# Shaping a minibinder interface, substitution by substitution

The starting design is an 84-residue helical minibinder that rests its second and fourth helices against a 6-phosphogluconate dehydrogenase C-terminal domain-containing protein from Candidatus Curtissbacteria. All structures and binding effects here are computed, not measured.

Target sequence: MVHNGIEYGVMQSIGEGFGVLEKSPYNLDLVKVAKLYQQGTLNSGFMMQRTIEALEKDPKLSQIEGFIEASGEGQWTVEEAKKQNVPVEIIEASLNFRARSRTDKKVSSSFTARLVAALRNVFGGHPVRHIR

Starting binder: GVEELARRFRSFSFVDAMVIAFAVPELDERETRILYDILFERAARNRRNADLLGRYLRANPDPPDPLYQEFRAEVARLRRRMRR

The predicted pose of the binder on its target:
């Protein structure tokens, strides 16, 4: 198996971090935060650029439900890692979060889940659910 | 007050200080001048900070605010002085 699951943890961390920032009392402009992070910080890179793109489309992610579909490949990665005694705590927690996003409205309504869904759309073309 | 704002701002990481200075829409002109001065001072004393600040300002040229544009020019001059 060549799929290593790193992207699940990266998307989850970005989603959670921006979820915290979204609740900041400073009323942060998250597009500017993402653009700042992209300028050579630890968080810069391909996925932060996708974060900029997602937030430029919808800065509040108000048009998206945080319903995150499963693909199966991440679960295989976790299963194989456990057979080989490789700890996969962050990757597994990220997959469990995605599973909860499909059944728990507190999760699917969160900014974290909405951003992960948006990143999957911008990065891999996975569909998002739209809120009316 | 102003002294408390400046003290708290100096305790932030440079990245977090930049977030406050550039991404908080409710800052007034006085607060903005104070924060820009502190960012400039910290950039002048640390090349990594100057590089990060300079890259951000160069990548984000469009905000029309005169204070922002003046700061962009100041940081550009600082960075030219710091190059080998």
């Amino acid at each position: 198996m060549v799929h290593n699951g790193i992207e699940y943890g990266v998307m989850q961390s970005i989603g959670e971090g921006f979820g915290v920032l979204e609740k900041s009392p400073y009323n942060l402009d998250l597009v500017k935060v993402a653009k700042l992070y992209q300028q050579g910080t630890l968080n810069s890179g391909f996925m932060m650029q996708r974060t900029i793109e997602a937030l430029e489309k919808d800065p509040k992610l108000s048009q998206i439900e945080g319903f995150i579909e499963a693909s199966g490949e991440g679960q295989w990665t976790v299963e194989e890692a456990k057979k080989q005694n490789v700890p996969v705590e962050i990757i597994e927690a990220s997959l469990n979060f995605r599973a909860r996003s499909r059944t728990d409205k507190k999760v699917s309504s969160s900014f974290t889940a909405r951003l992960v869904a948006a990143l999957r759309n911008v990065f891999g073309g996975h569909p998002v659910r739209h809120i009316r | 007050g102003v002294e408390e704002l400046a003290r708290r701002f100096r305790s932030f990481s440079f990245v977090d200080a930049m977030v406050i200075a550039f991404a908080v829409p409710e800052l007034d002109e006085r607060e903005t001048r104070i924060l820009y001065d502190i960012l400039f001072e910290r950039a002048a004393r640390n090349r990594r900070n100057a590089d990060l600040l300079g890259r951000y300002l160069r990548a984000n040229p469009d905000p029309p605010d005169p204070l922002y544009q003046e700061f962009r020019a100041e940081v550009a001059r600082l960075r030219r002085r710091m190059r080998r």

On binder helix 2, V15, M18 and V19 cover target L28, V33, L36, Y37 and T41, while A23 makes a backbone hydrogen bond with target D29. Binder I20 and V24 meet target Y26, and binder E26 hydrogen-bonds to target N27. From helix 4, L52, R55 and Y56 reach target K35, L36, Q39 and T41.

Every substitution is in the binder. Each variant is compared with the parent sequence, the best design up to that point.

## Helices 2 and 4

How does M18→F/L52→V/R55→V affect binding strength?

Result: Predicted binding falls sharply, and the binder cannot be placed reliably. In the parent, M18 lies against target L36, L52 meets target Q39 and T41, and R55 hydrogen-bonds to the Q39 backbone. Valines shorten that reach and cannot make the side-chain bond, while phenylalanine is stiffer than methionine. Any of these could contribute.

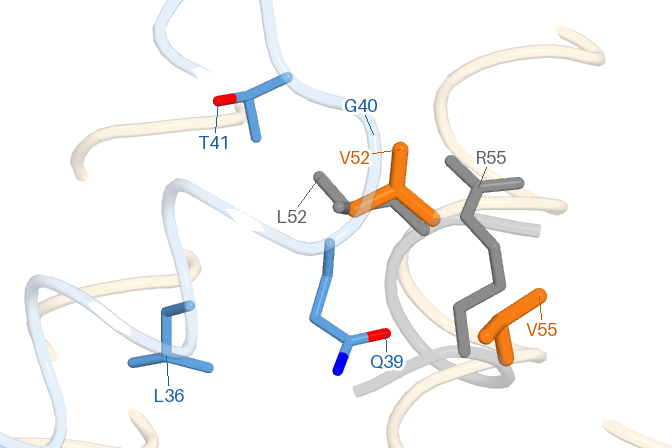
L52→V and R55→V near target L36, Q39, G40 and T41, with old side chains gray, new ones orange and target residues blue. In every panel, a dashed line is a polar contact in that particular model; the text follows the consensus of the predictions, so the two can differ.

Good or bad for binding: F22→W/A23→I?

Result: Very bad, by prediction, with no dependable placement. Binder F22 only grazes target K32 and L36, but A23 sits backbone to backbone with target D29. Added bulk may obstruct that close approach.

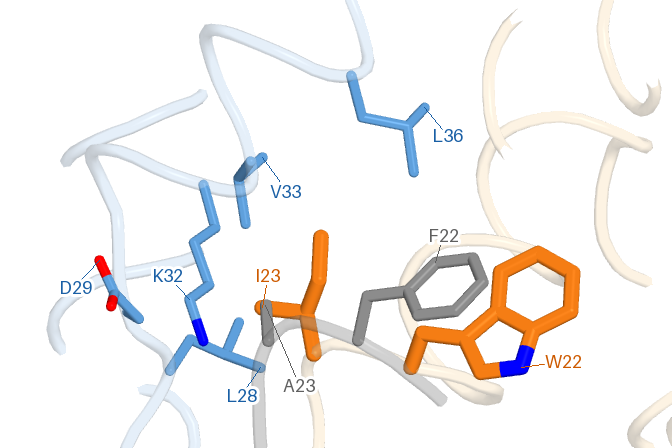
A23→I and F22→W beside target D29, K32, V33 and L36.

Is R8→M/R55→L/Y56→M expected to keep, gain or lose binding?

Result: It is likely to lose heavily, and its position is uncertain. Binder R8 hardly reaches target Y26, so the likelier costs are R55's hydrogen bond and the Y56 ring, which spans target K35, L36 and Q39.

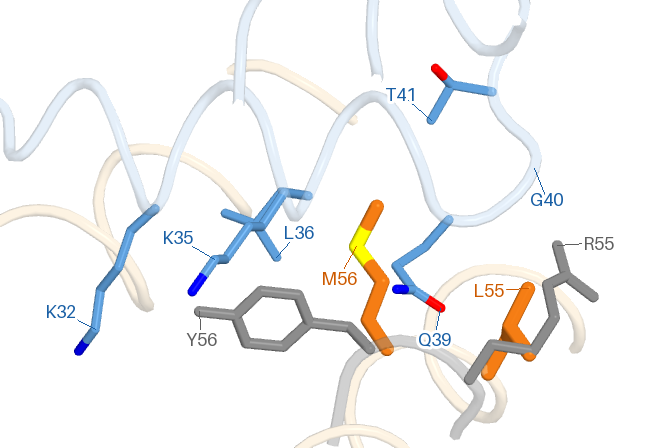
Y56→M and R55→L near target K35, L36 and Q39.

Is A23→P/N60→S a better binder than the parent sequence?

Result: No, it is predicted to be far poorer, with no trustworthy bound structure. Proline lacks an amide hydrogen and strains helices, so it may disrupt the backbone pairing with target D29. Binder N60 only brushes target K35.

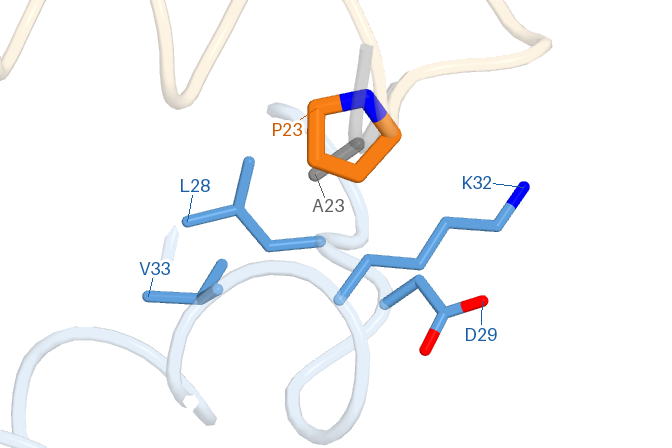
A23→P beside target L28, D29, K32 and V33.

## The loop after helix 2 and its neighbors

What does F22→L/P25→R/E26→D do to binding strength?

Result: Predicted strength increases, and this becomes the parent sequence. Unlike the loosely touching proline, binder R25 forms a backbone hydrogen bond with target N27 and lies along N27 and the acidic D29, a plausible source of the gain. Binder L22 stays marginal, D26 touches target N27 less than glutamate did, and R55 loses its bond to target Q39.

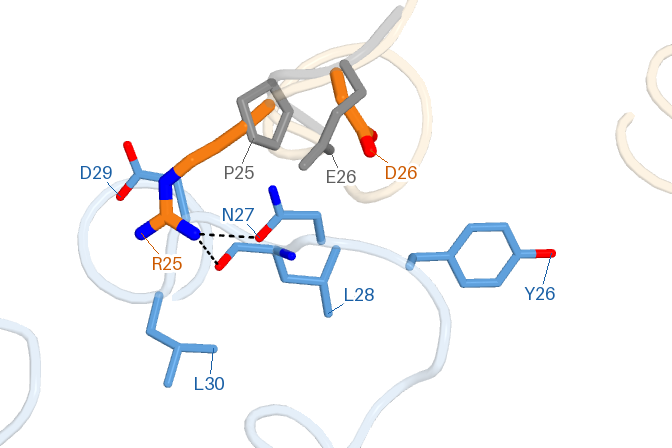
P25→R and E26→D along target Y26, N27, L28 and D29.

Does V24→A/D62→E help or hurt binding?

Result: It is predicted to help, and both substitutions carry forward. The smaller A24 still meets target Y26, perhaps letting the loop settle closer. Position 62 has no steady contact before or after, while binder A59 newly reaches target Q39. These contacts do not clearly explain the gain.

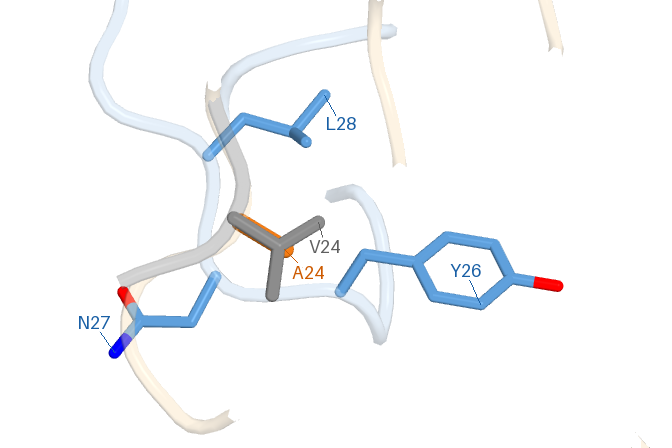
V24→A beside target Y26, N27 and L28.

Should I20→W/A23→W keep, gain or lose binding?

Result: A large loss is expected, without a reliable placement. Binder I20 rests against target Y26 and A23 against target D29, and two large indole rings probably crowd that area.

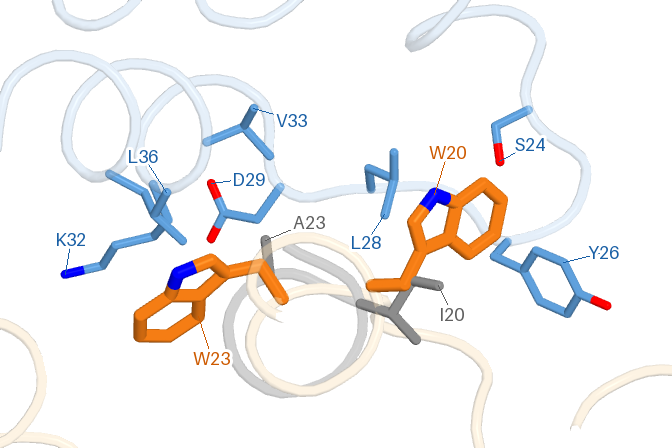
A23→W and I20→W near target Y26, L28, D29 and V33.

Does A24→F/L52→N outperform the parent sequence?

Result: No, its modelled binding is much weaker. Binder F24 still meets target Y26, though the ring may displace the loop. Binder L52 lies against target G40 in this parent, and the polar asparagine nearly loses that contact.

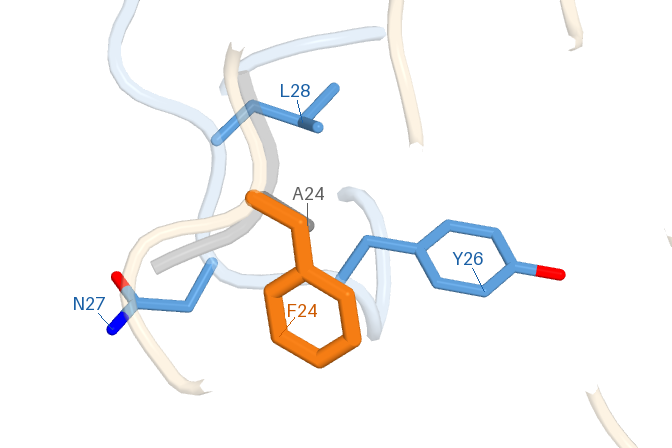
A24→F beside target Y26, N27 and L28.

What is the impact of L22→M/R25→F?

Result: Computed binding drops steeply, leaving the arrangement uncertain. Binder L22 is peripheral, but R25 in this parent forms a salt bridge with target D29. Phenylalanine cannot supply that charge, making it the likelier cause.

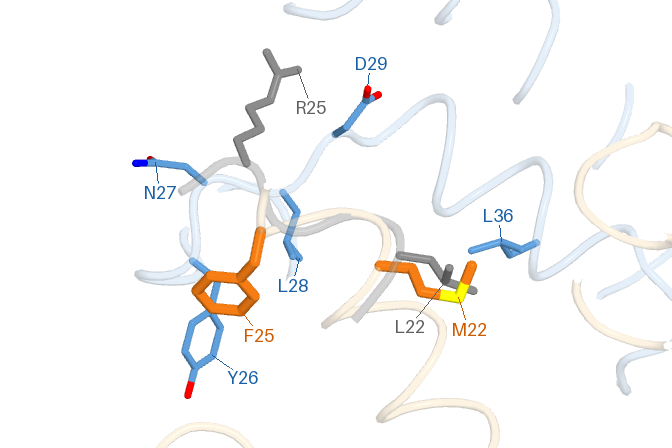
R25→F and L22→M near target N27, D29 and L36.

Is I20→Y/A23→F good or bad for binding?

Result: Very bad in the prediction, which finds no convincing fit. As with the tryptophans, aromatic rings may be too large for the space by target Y26 and D29.

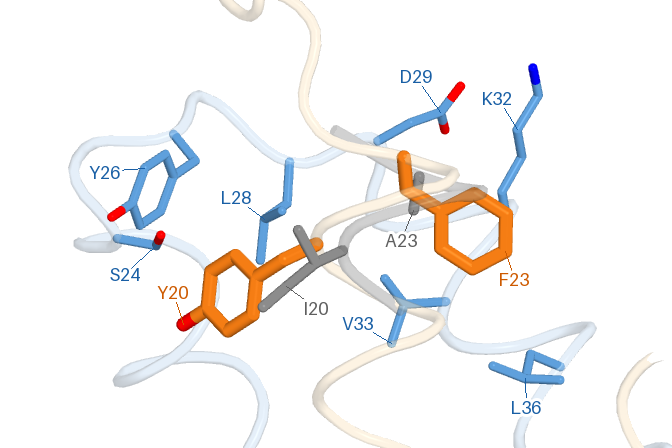
A23→F and I20→Y near target Y26, L28, D29 and V33.

Will M18→N/D26→E/A59→F keep, gain or lose binding?

Result: It is likely to lose a great deal, and no placement is dependable. Asparagine puts a polar group where M18 covers target L36, and phenylalanine adds bulk where A59 meets target Q39. Binder D26 hydrogen-bonds to target N27 in this parent, but the starting glutamate did too, so that reversion seems less suspect.

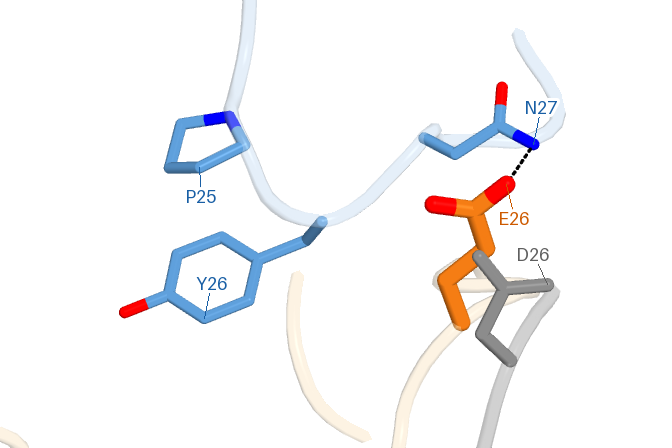
D26→E beside target P25, Y26 and N27.

## The ends of helices 2 and 4

Is A23→V/N60→S a better binder than its parent?

Result: No, it is predicted to be poorer. Binder V23 touches target D29, K32 and V33 but loses the backbone hydrogen bond, suggesting that even modest bulk interferes. Binder S60 loses touch with target K35. Helix 4 contacts also shift: L52 trades target G40 for Q39 and T41, R55 regains its bond, Y56 leaves target K35, and A59 leaves target Q39.

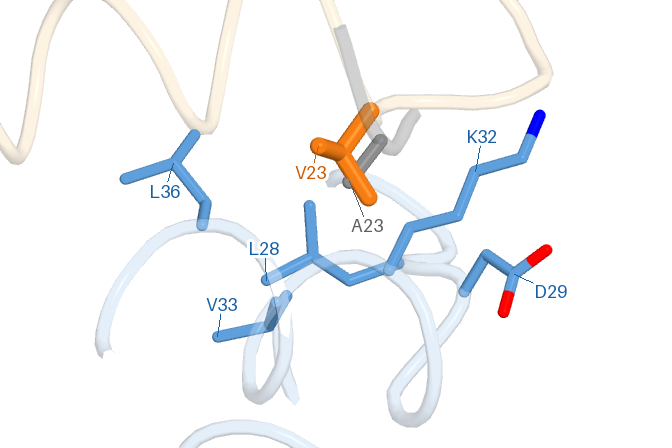
A23→V against target D29, K32 and V33.

How does I20→L/N60→W change binding strength?

Result: Predicted strength decreases. Binder L20 keeps the contact with target Y26, and W60 meets target K35 more fully than asparagine does. The contacts do not account for the loss.

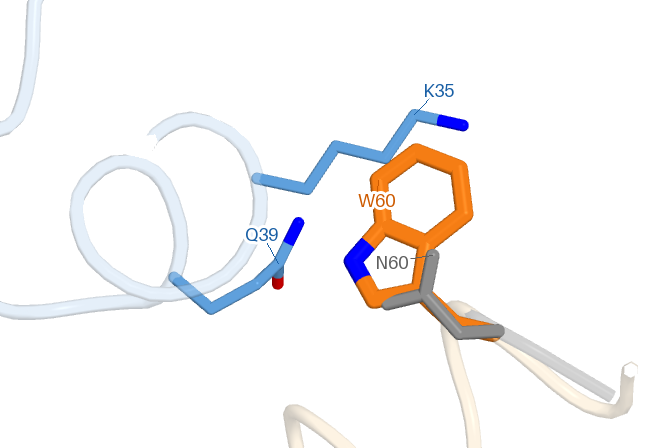
N60→W near target K35 and Q39.

Good or bad for binding: A23→N/R55→Q?

Result: Very bad, as modelled, with the binder's position unresolved. Binder R55 only skims target Q39 and G40 in this parent, so suspicion falls on the larger residue at 23, which may disturb the pairing with target D29.

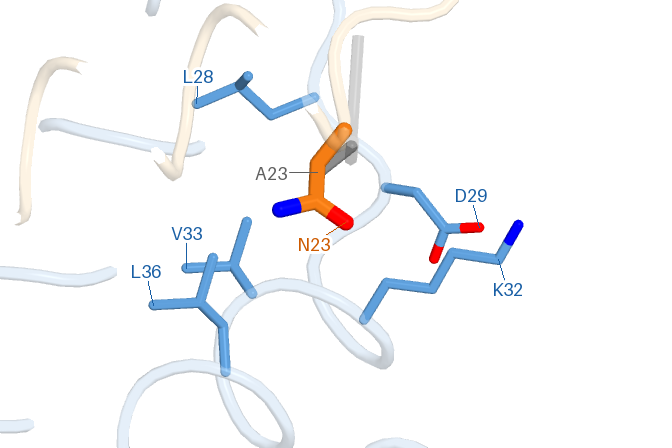
A23→N beside target L28, D29, K32 and V33.

Is N60→V/P64→D likely to keep, gain or lose binding?

Result: It is likely to gain, and becomes the parent sequence. Binder V60 settles against target K35, whose hydrocarbon stem may suit a compact nonpolar partner. Position 64 makes no steady contact either way. Binder L52 moves from target G40 to Q39 and T41, R55 recovers its bond to Q39, and A59 leaves Q39. Those shifts also accompany A23→V/N60→S, so they alone cannot explain the gain.

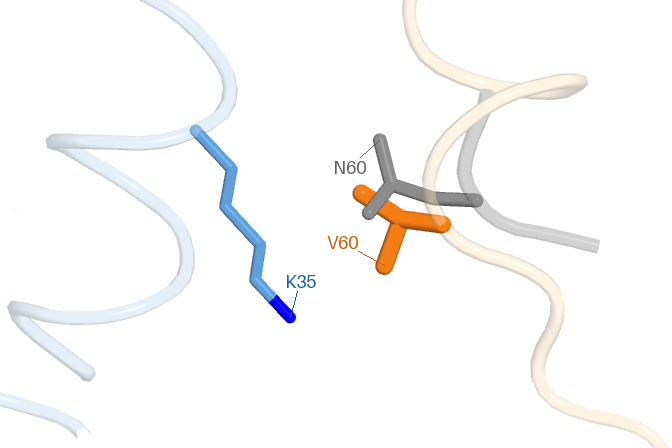
N60→V beside target K35.

Does A24→F/R25→S/E62→W improve on the parent sequence?

Result: No, it is predicted to bind far more weakly. In this parent, binder R25 and E62 form salt bridges with target D29 and K32, respectively. Both disappear, a likely cost, as does R25's hydrogen bond to the target L28 backbone. Binder S25 still bonds to target N27, W62 leans on target K32, and F24 meets target Y26.

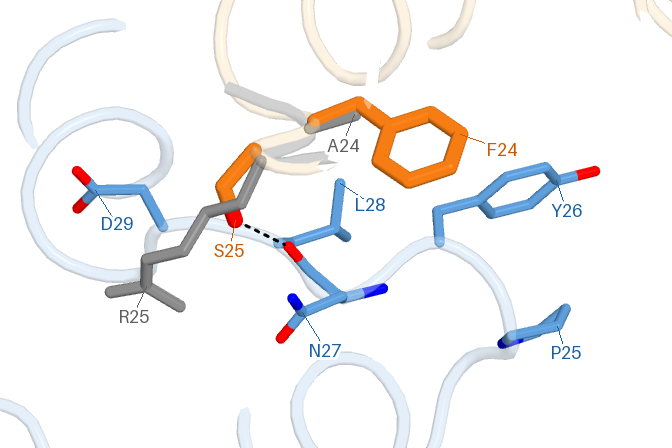
R25→S and A24→F along target Y26, N27, L28 and D29.

## Helix 3

What effect does R30→E/E31→A have on binding strength?

Result: Predicted strength is essentially unaffected, and the parent is retained. Neither binder position touches the target steadily before or after, which fits this indifference to charge.

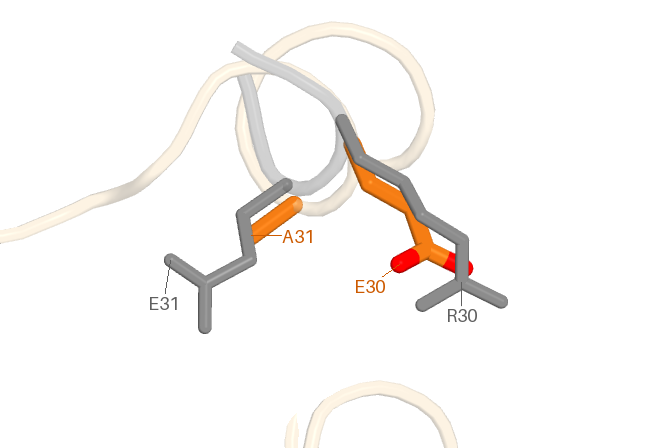
R30→E and E31→A, with no target residue close enough to be drawn.

## What this target wants

The best design carries F22→L/V24→A/P25→R/E26→D/N60→V/D62→E/P64→D. Its interface is modelled with confidence, and its predicted binding is far better than at the start.

Final binder: GVEELARRFRSFSFVDAMVIALAARDLDERETRILYDILFERAARNRRNADLLGRYLRAVPEPDDPLYQEFRAEVARLRRRMRR

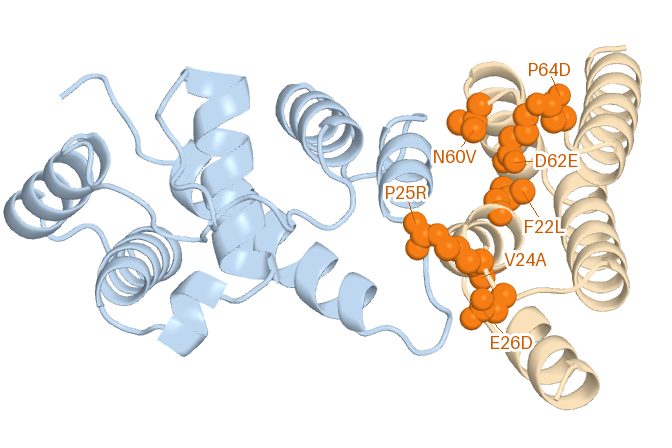
The whole final complex, with the target pale blue, the binder pale orange and side chains that differ from the start as orange spheres.

Substitutions came in groups, so individual preferences remain inferences. The predictions favor a nonpolar core of binder V15, M18, V19 and I20 over target Y26, L28, V33, L36 and Y37. Beside it, they favor L52, R55 and Y56 for contact and hydrogen bonding around target Q39, and a compact V60 against target K35.

They also favor small residues at binder positions 23 and 24. Every variant replacing A23 fares worse, as do both carrying F24. Complementary polar groups complete the interface: binder R25 with target D29, D26 with target N27, and E62 with target K32. The predictions argue against large rings at 20, 23 and 24, proline at 23, polar replacements at 18 and 52, and giving up the salt bridges.